A nanobody against a bacterial lipoprotein

A histidine lay on a β-strand of the target, a bacterial lipoprotein, among neighbours that were largely glycine and threonine. Such small residues leave the backbone within a binder's reach, while a histidine ring offers both a flat face for packing and nitrogens for hydrogen bonds. Every structure and outcome here was computed, and none was measured in an experiment.

The target sequence: MKKLFLLLLTAFIFIGCSSDDDTIYDFIGTWSGTYEGSDKGDFNFVVASDGKLTGTMHSTVKDENYVITGNVTDTGDLTGVIGTPSDGDFHGTLTREDKKGTGGWTNSVPTPTRAGTWTGAKNKQ

The starting nanobody: QVKLEESGGGLVQAGGSLRLSCAASGRTSGIVSMGWFRQTPGKERELVAAIWFIGGYTHYADSVKGRFTISRDNAKSTVYLQMNSLKPEDTAVYYCAAAGGGSGFDYWGPGTQVTVSS

Numbering runs sequentially along each chain, without an antibody scheme. In the starting model, binder W52 in CDR2 lay against target H91, G104 and T106 and hydrogen-bonded to the backbone of G116. Binder Y57 met target D89 and H91, and binder H59 met T106. In CDR3, the backbones of G102 and S103 bonded to target T117, while F105 rested on target A115. Framework residues E44 and L47 touched target P112 and T113, respectively.

1. The first design, Y57H, left predicted binding about the same, and the starting nanobody remained the incumbent, the best design so far. The shorter histidine kept tyrosine's contact with target H91 but gave up the hydrogen bond to D89. Binder S103 gained a backbone-to-backbone bond with target T117, which may have offset that loss.

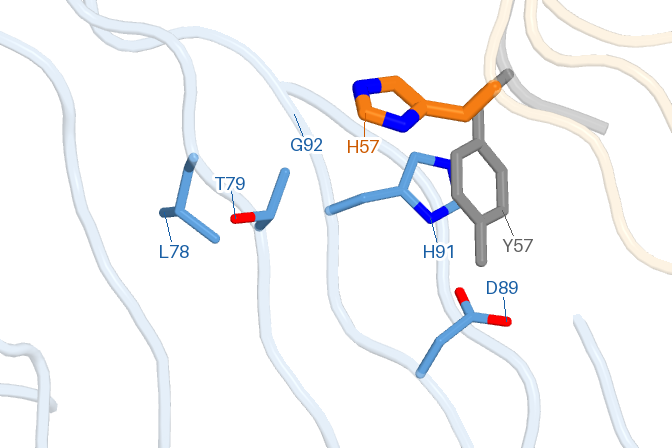
Y57H near target D89, H91 and G92, with the old side chain gray, the new one orange and target residues blue. Here and below, any dashes link polar atoms that lie close in one sampled model; the text follows the consensus of the predictions, so the two can differ.

2. Combining Y57L, G102T and F105Y brought a large predicted loss. Leucine could not supply the side-chain bond to target D89, threonine put a branched residue where the binder's backbone met T117, and tyrosine added a hydroxyl to the ring beside A115. No reliable complex emerged, so these were only possible causes.

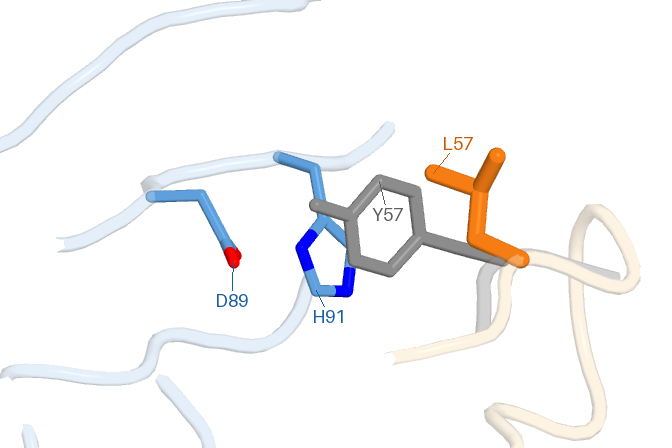
Y57L, overlaid on the earlier pose, beside target D89 and H91.

3. V32G, G102N and F105L together were predicted to destabilize the complex severely. Binder V32 in CDR1 had only grazed target T117, whereas G102 had bonded to it and F105 had covered target A115. The variant could not be placed with confidence. Lost hydrophobic bulk or a changed loop shape might have been responsible.

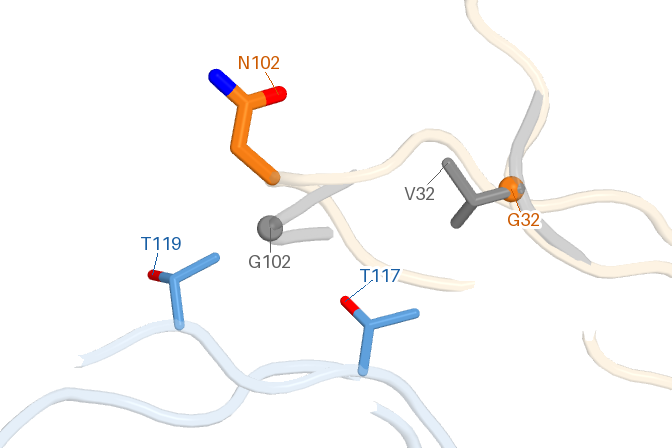
G102N and V32G, superimposed on the earlier pose, with target T117 and T119.

4. With A99L, G102K and S103Y, the nanobody was a poorer predicted binder. Leucine reached target G116 and lysine lay against E36, but tyrosine merely brushed G37 and S38. The backbone bonds from binder positions 102 and 103 to target T117 disappeared, as did the contact of binder E44 with P112. Placing lysine beside an acidic residue apparently did not make up for those losses.

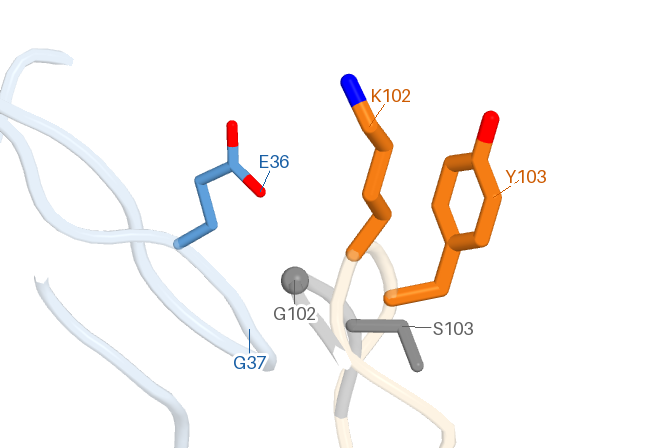
G102K and S103Y near target E36 and G37, with the old binder laid onto the new pose.

5. The set W52H, G100Q and G102H gave a steep predicted loss. Tryptophan had spanned target H91, G104 and T106 while bonding to G116, a reach that histidine's smaller ring probably could not match. Two binder glycines near target T117 changed as well, however, and without a dependable pose the effects could not be separated.

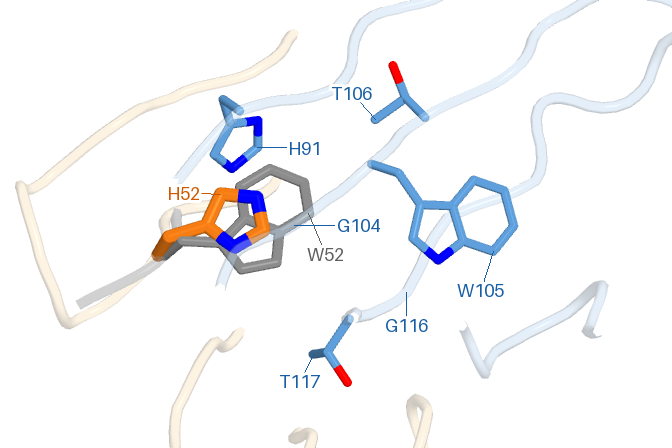
W52H, overlaid on the earlier pose, among target H91, G104, T106 and G116.

6. S33A, G102R and S103Y made a much poorer predicted binder. Binder S33 had no consistent contact with the target, but the other substitutions put bulky side chains on the stretch of backbone that had bonded to target T117. That may have distorted CDR3, although the modelled placement was too uncertain to show it.

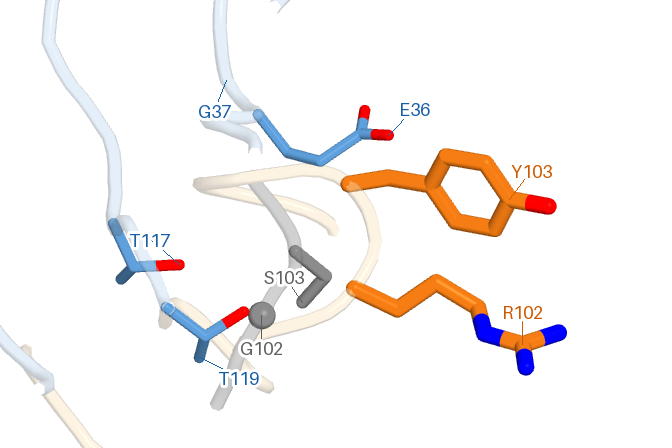
S103Y and G102R, set on the earlier pose, near target E36, G37 and T117.

7. On its own, binder G104K was predicted to destabilize the complex greatly. The glycine had made only glancing contact with target E36 and G37. Lysine might have seemed a natural partner for that glutamate, yet no credible pose resulted, and the sparse original contacts did not explain why.

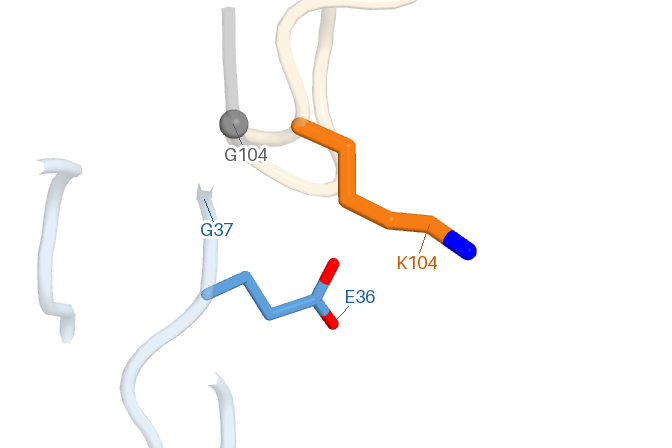
Binder G104K beside target E36 and G37.

8. G102Y, also tested alone, produced a large predicted loss. The glycine's backbone had bonded to target T117, and with tyrosine there the nanobody had no well-defined placement. Glycine permits backbone angles and close approaches that other residues resist. That plausibly mattered here, since every design that replaced binder G102 fared worse.

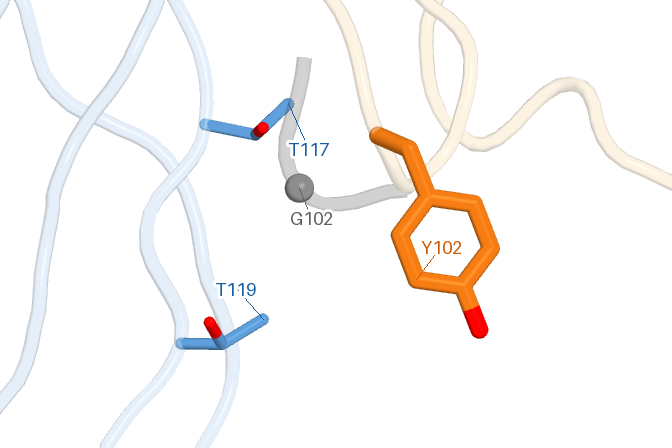
G102Y, overlaid on the earlier pose, with target T117 and T119.

9. Binder G104D yielded a far poorer predicted binder. Repulsion from nearby target E36 was conceivable, but the positively charged lysine had also done badly, so the sign of the charge could not explain both. Perhaps either charge was costly to accommodate here, though no trustworthy pose was available to check.

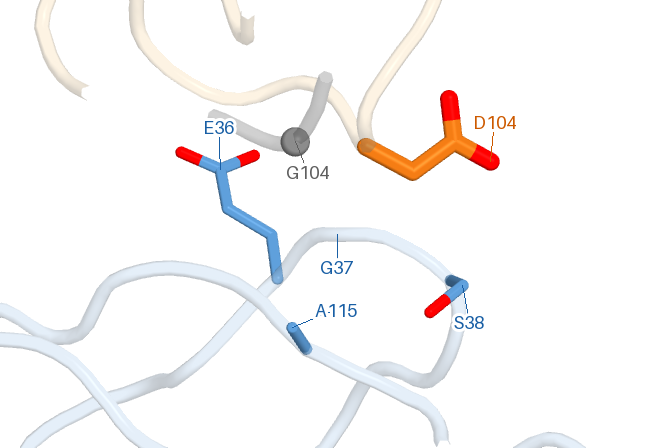
Binder G104D with target E36, G37, S38 and A115.

10. A99M delivered a predicted gain and became the incumbent. Alanine had scarcely reached target T117, whereas methionine lay across A115 and G116, where a long, flexible, nonpolar chain probably suited the small residues beneath it. Binder H59 gained a hydrogen bond to target T106, and the backbone of binder G102 switched from T117 to the backbone of G37. Binder S103 lost its bond to T117, and E44 left target P112.

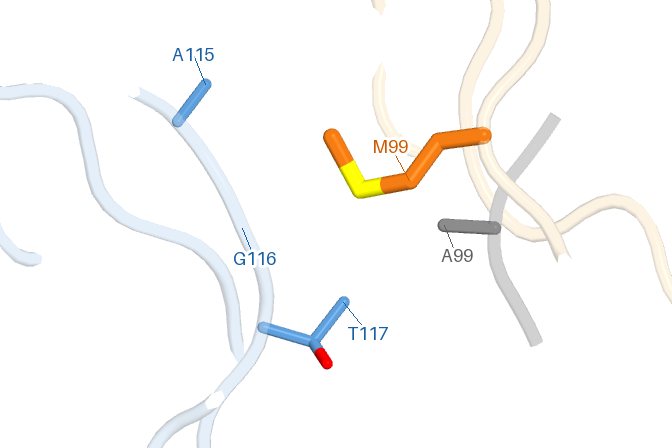
A99M beside target A115, G116 and T117.

11. Adding I54N to the A99M incumbent made no appreciable difference to predicted binding, and it was not kept. Isoleucine and asparagine both just skimmed target T102. With so little contact, exchanging a nonpolar side chain for a polar one seemed to matter little.

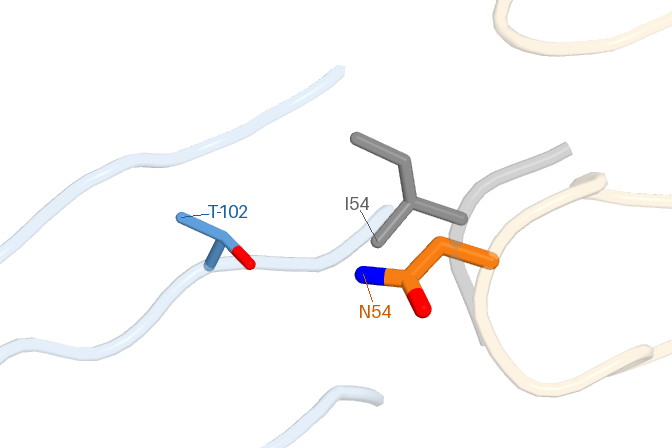
I54N next to target T102.

12. Y57I, S103R and G104A were predicted to destabilize the complex strongly. In the incumbent, binder Y57 lay against target H91 and G92 and bonded to the G92 backbone, which isoleucine's side chain could not do. Binder S103 and G104 had lightly touched the target loop at G37 and S38. The variant's position was unresolved, leaving the cause open.

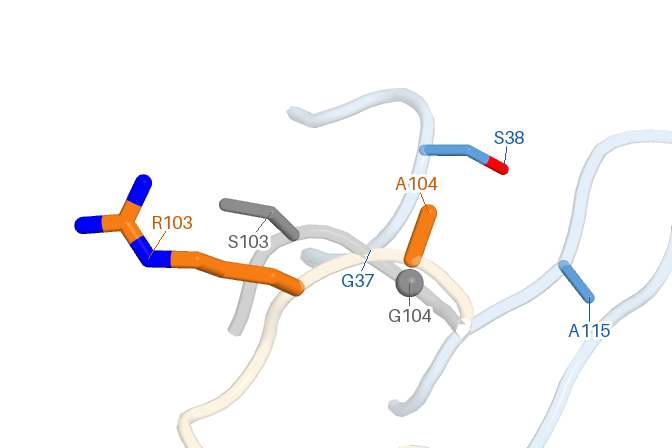
Binder S103R and G104A, superimposed on the earlier pose, near target G37, S38 and A115.

13. For W52Y, Y57H and F105L, the result was a heavy predicted loss. Each substitution shrank an aromatic residue, two beside target H91 and one beside A115, and no convincing complex remained. Y57H alone had been neutral in the starting nanobody, which cast suspicion on the other two, or on the combination.

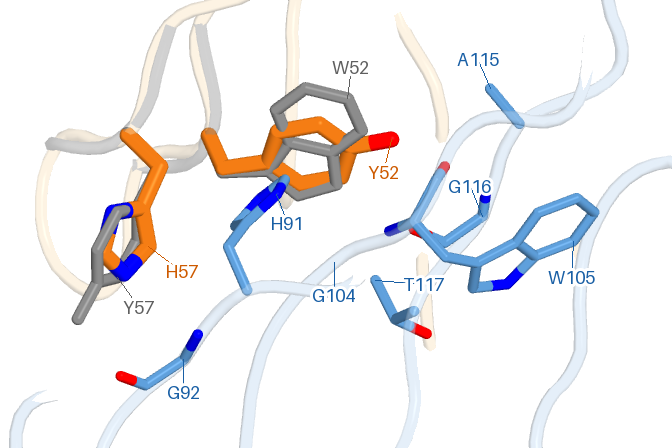
W52Y and Y57H, overlaid on the earlier pose, with target H91, G92, G104 and G116.

14. The design carrying W52S, Y57D and G104I was a much poorer predicted binder. Both rings that had met target H91 gave way to short polar groups, which probably could not reach the backbones of G116 and G92. Isoleucine also added bulk near target G37. The pose was unreliable, and no single substitution could be blamed.

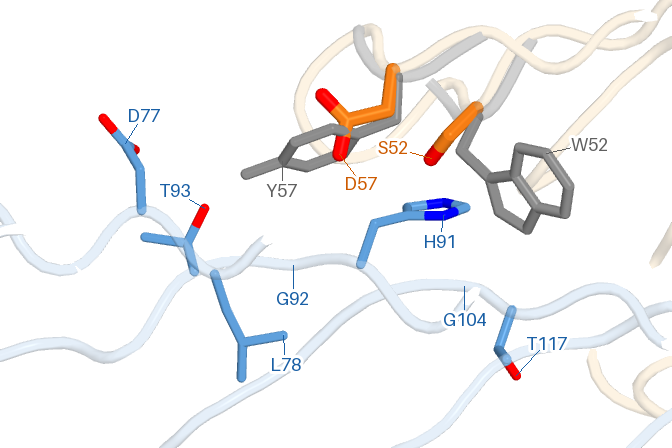
W52S and Y57D, set on the earlier pose, near target H91, G92 and G104.

15. Y57H, G101S and G104Q were together predicted to stabilize the complex, and all three joined A99M in the incumbent. Histidine stayed against target H91 and G92, trading the G92 hydrogen bond for bonds to D77 and the backbone of L78. Binder S101, like the glycine before it, made no lasting contact. Glutamine settled against target G37 and S38 and bonded to the G37 backbone, while binder G102 lost its own bond there. Binder S103 now met target E36 and T117 and bonded to the latter. Binder position 104 could therefore hold a sizeable side chain, perhaps because a neutral amide suited the exposed backbone, but the gain belonged to the set.

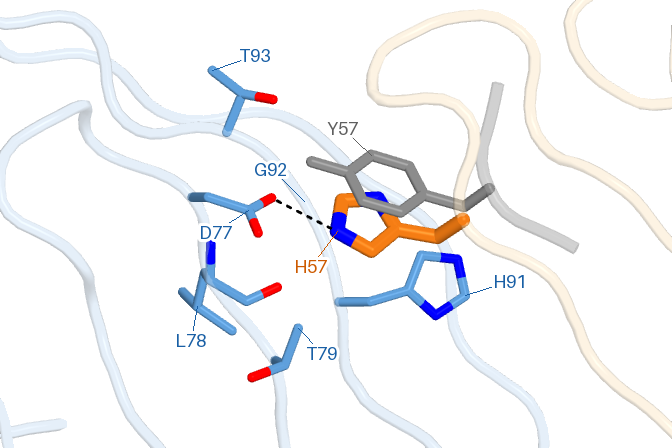
Y57H among target D77, L78, H91 and G92.

16. G55D made a better predicted binder and was carried forward. Glycine had only brushed target T93, whereas aspartate nestled against H91 and G92 and hydrogen-bonded to both H91 and the G92 backbone. A short carboxylate seemed well matched to these neighbouring donors. Binder H57 moved from target D77 and G92 to bond with D89, binder H59 lost a bond to D89, and W52 extended its contact to target A115.

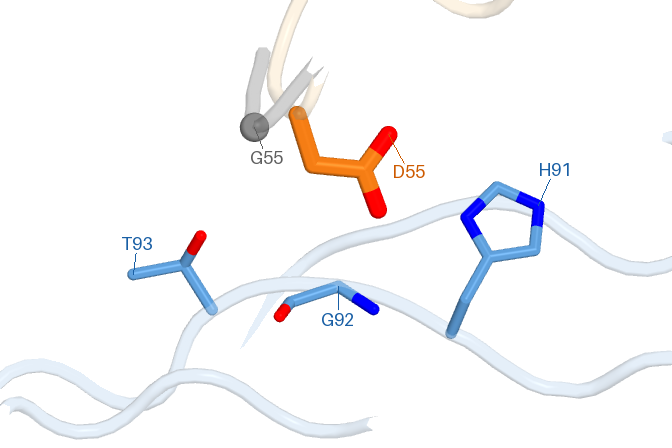
G55D beside target H91, G92 and T93.

The best design overall carried G55D, Y57H, A99M, G101S and G104Q. It was a far better predicted binder than the starting nanobody, and its interface was modelled with confidence.

Its sequence: QVKLEESGGGLVQAGGSLRLSCAASGRTSGIVSMGWFRQTPGKERELVAAIWFIDGHTHYADSVKGRFTISRDNAKSTVYLQMNSLKPEDTAVYYCAAMGSGSQFDYWGPGTQVTVSS

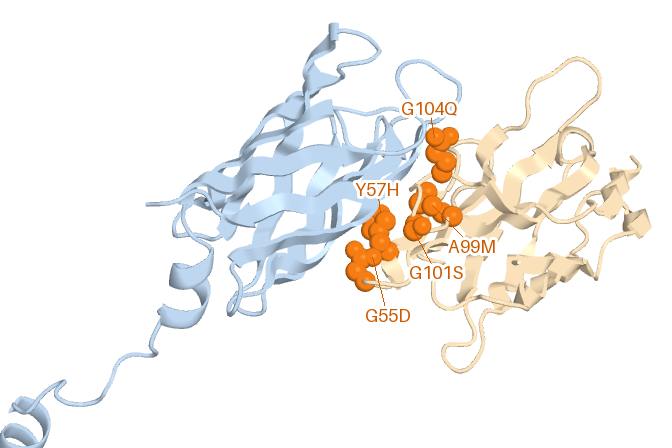
The final complex, with the target pale blue, the binder pale orange and side chains that differ from the start as orange spheres.

What did this target want from a binder? The predictions favored a CDR2 that surrounded target H91. Binder W52 supplied a broad ring over the strands and a bond to the G116 backbone, and D55 supplied a short acceptor for target H91 and G92. Binder position 57 suited a ring capable of hydrogen bonding, either tyrosine or histidine. Binder H59, I54 and L47 completed that surface at target T106, T102 and T113, although H59 and L47 were never varied.

In CDR3, the predictions favored methionine at 99 over target A115 and G116, and glycine at 102. They also supported a small polar serine at 103 beside target T117 and a neutral glutamine at 104 against target G37, though only through combined substitutions. They argued against replacing binder G102 or putting a charge at binder position 104 and, less directly, against shrinking W52 or altering F105.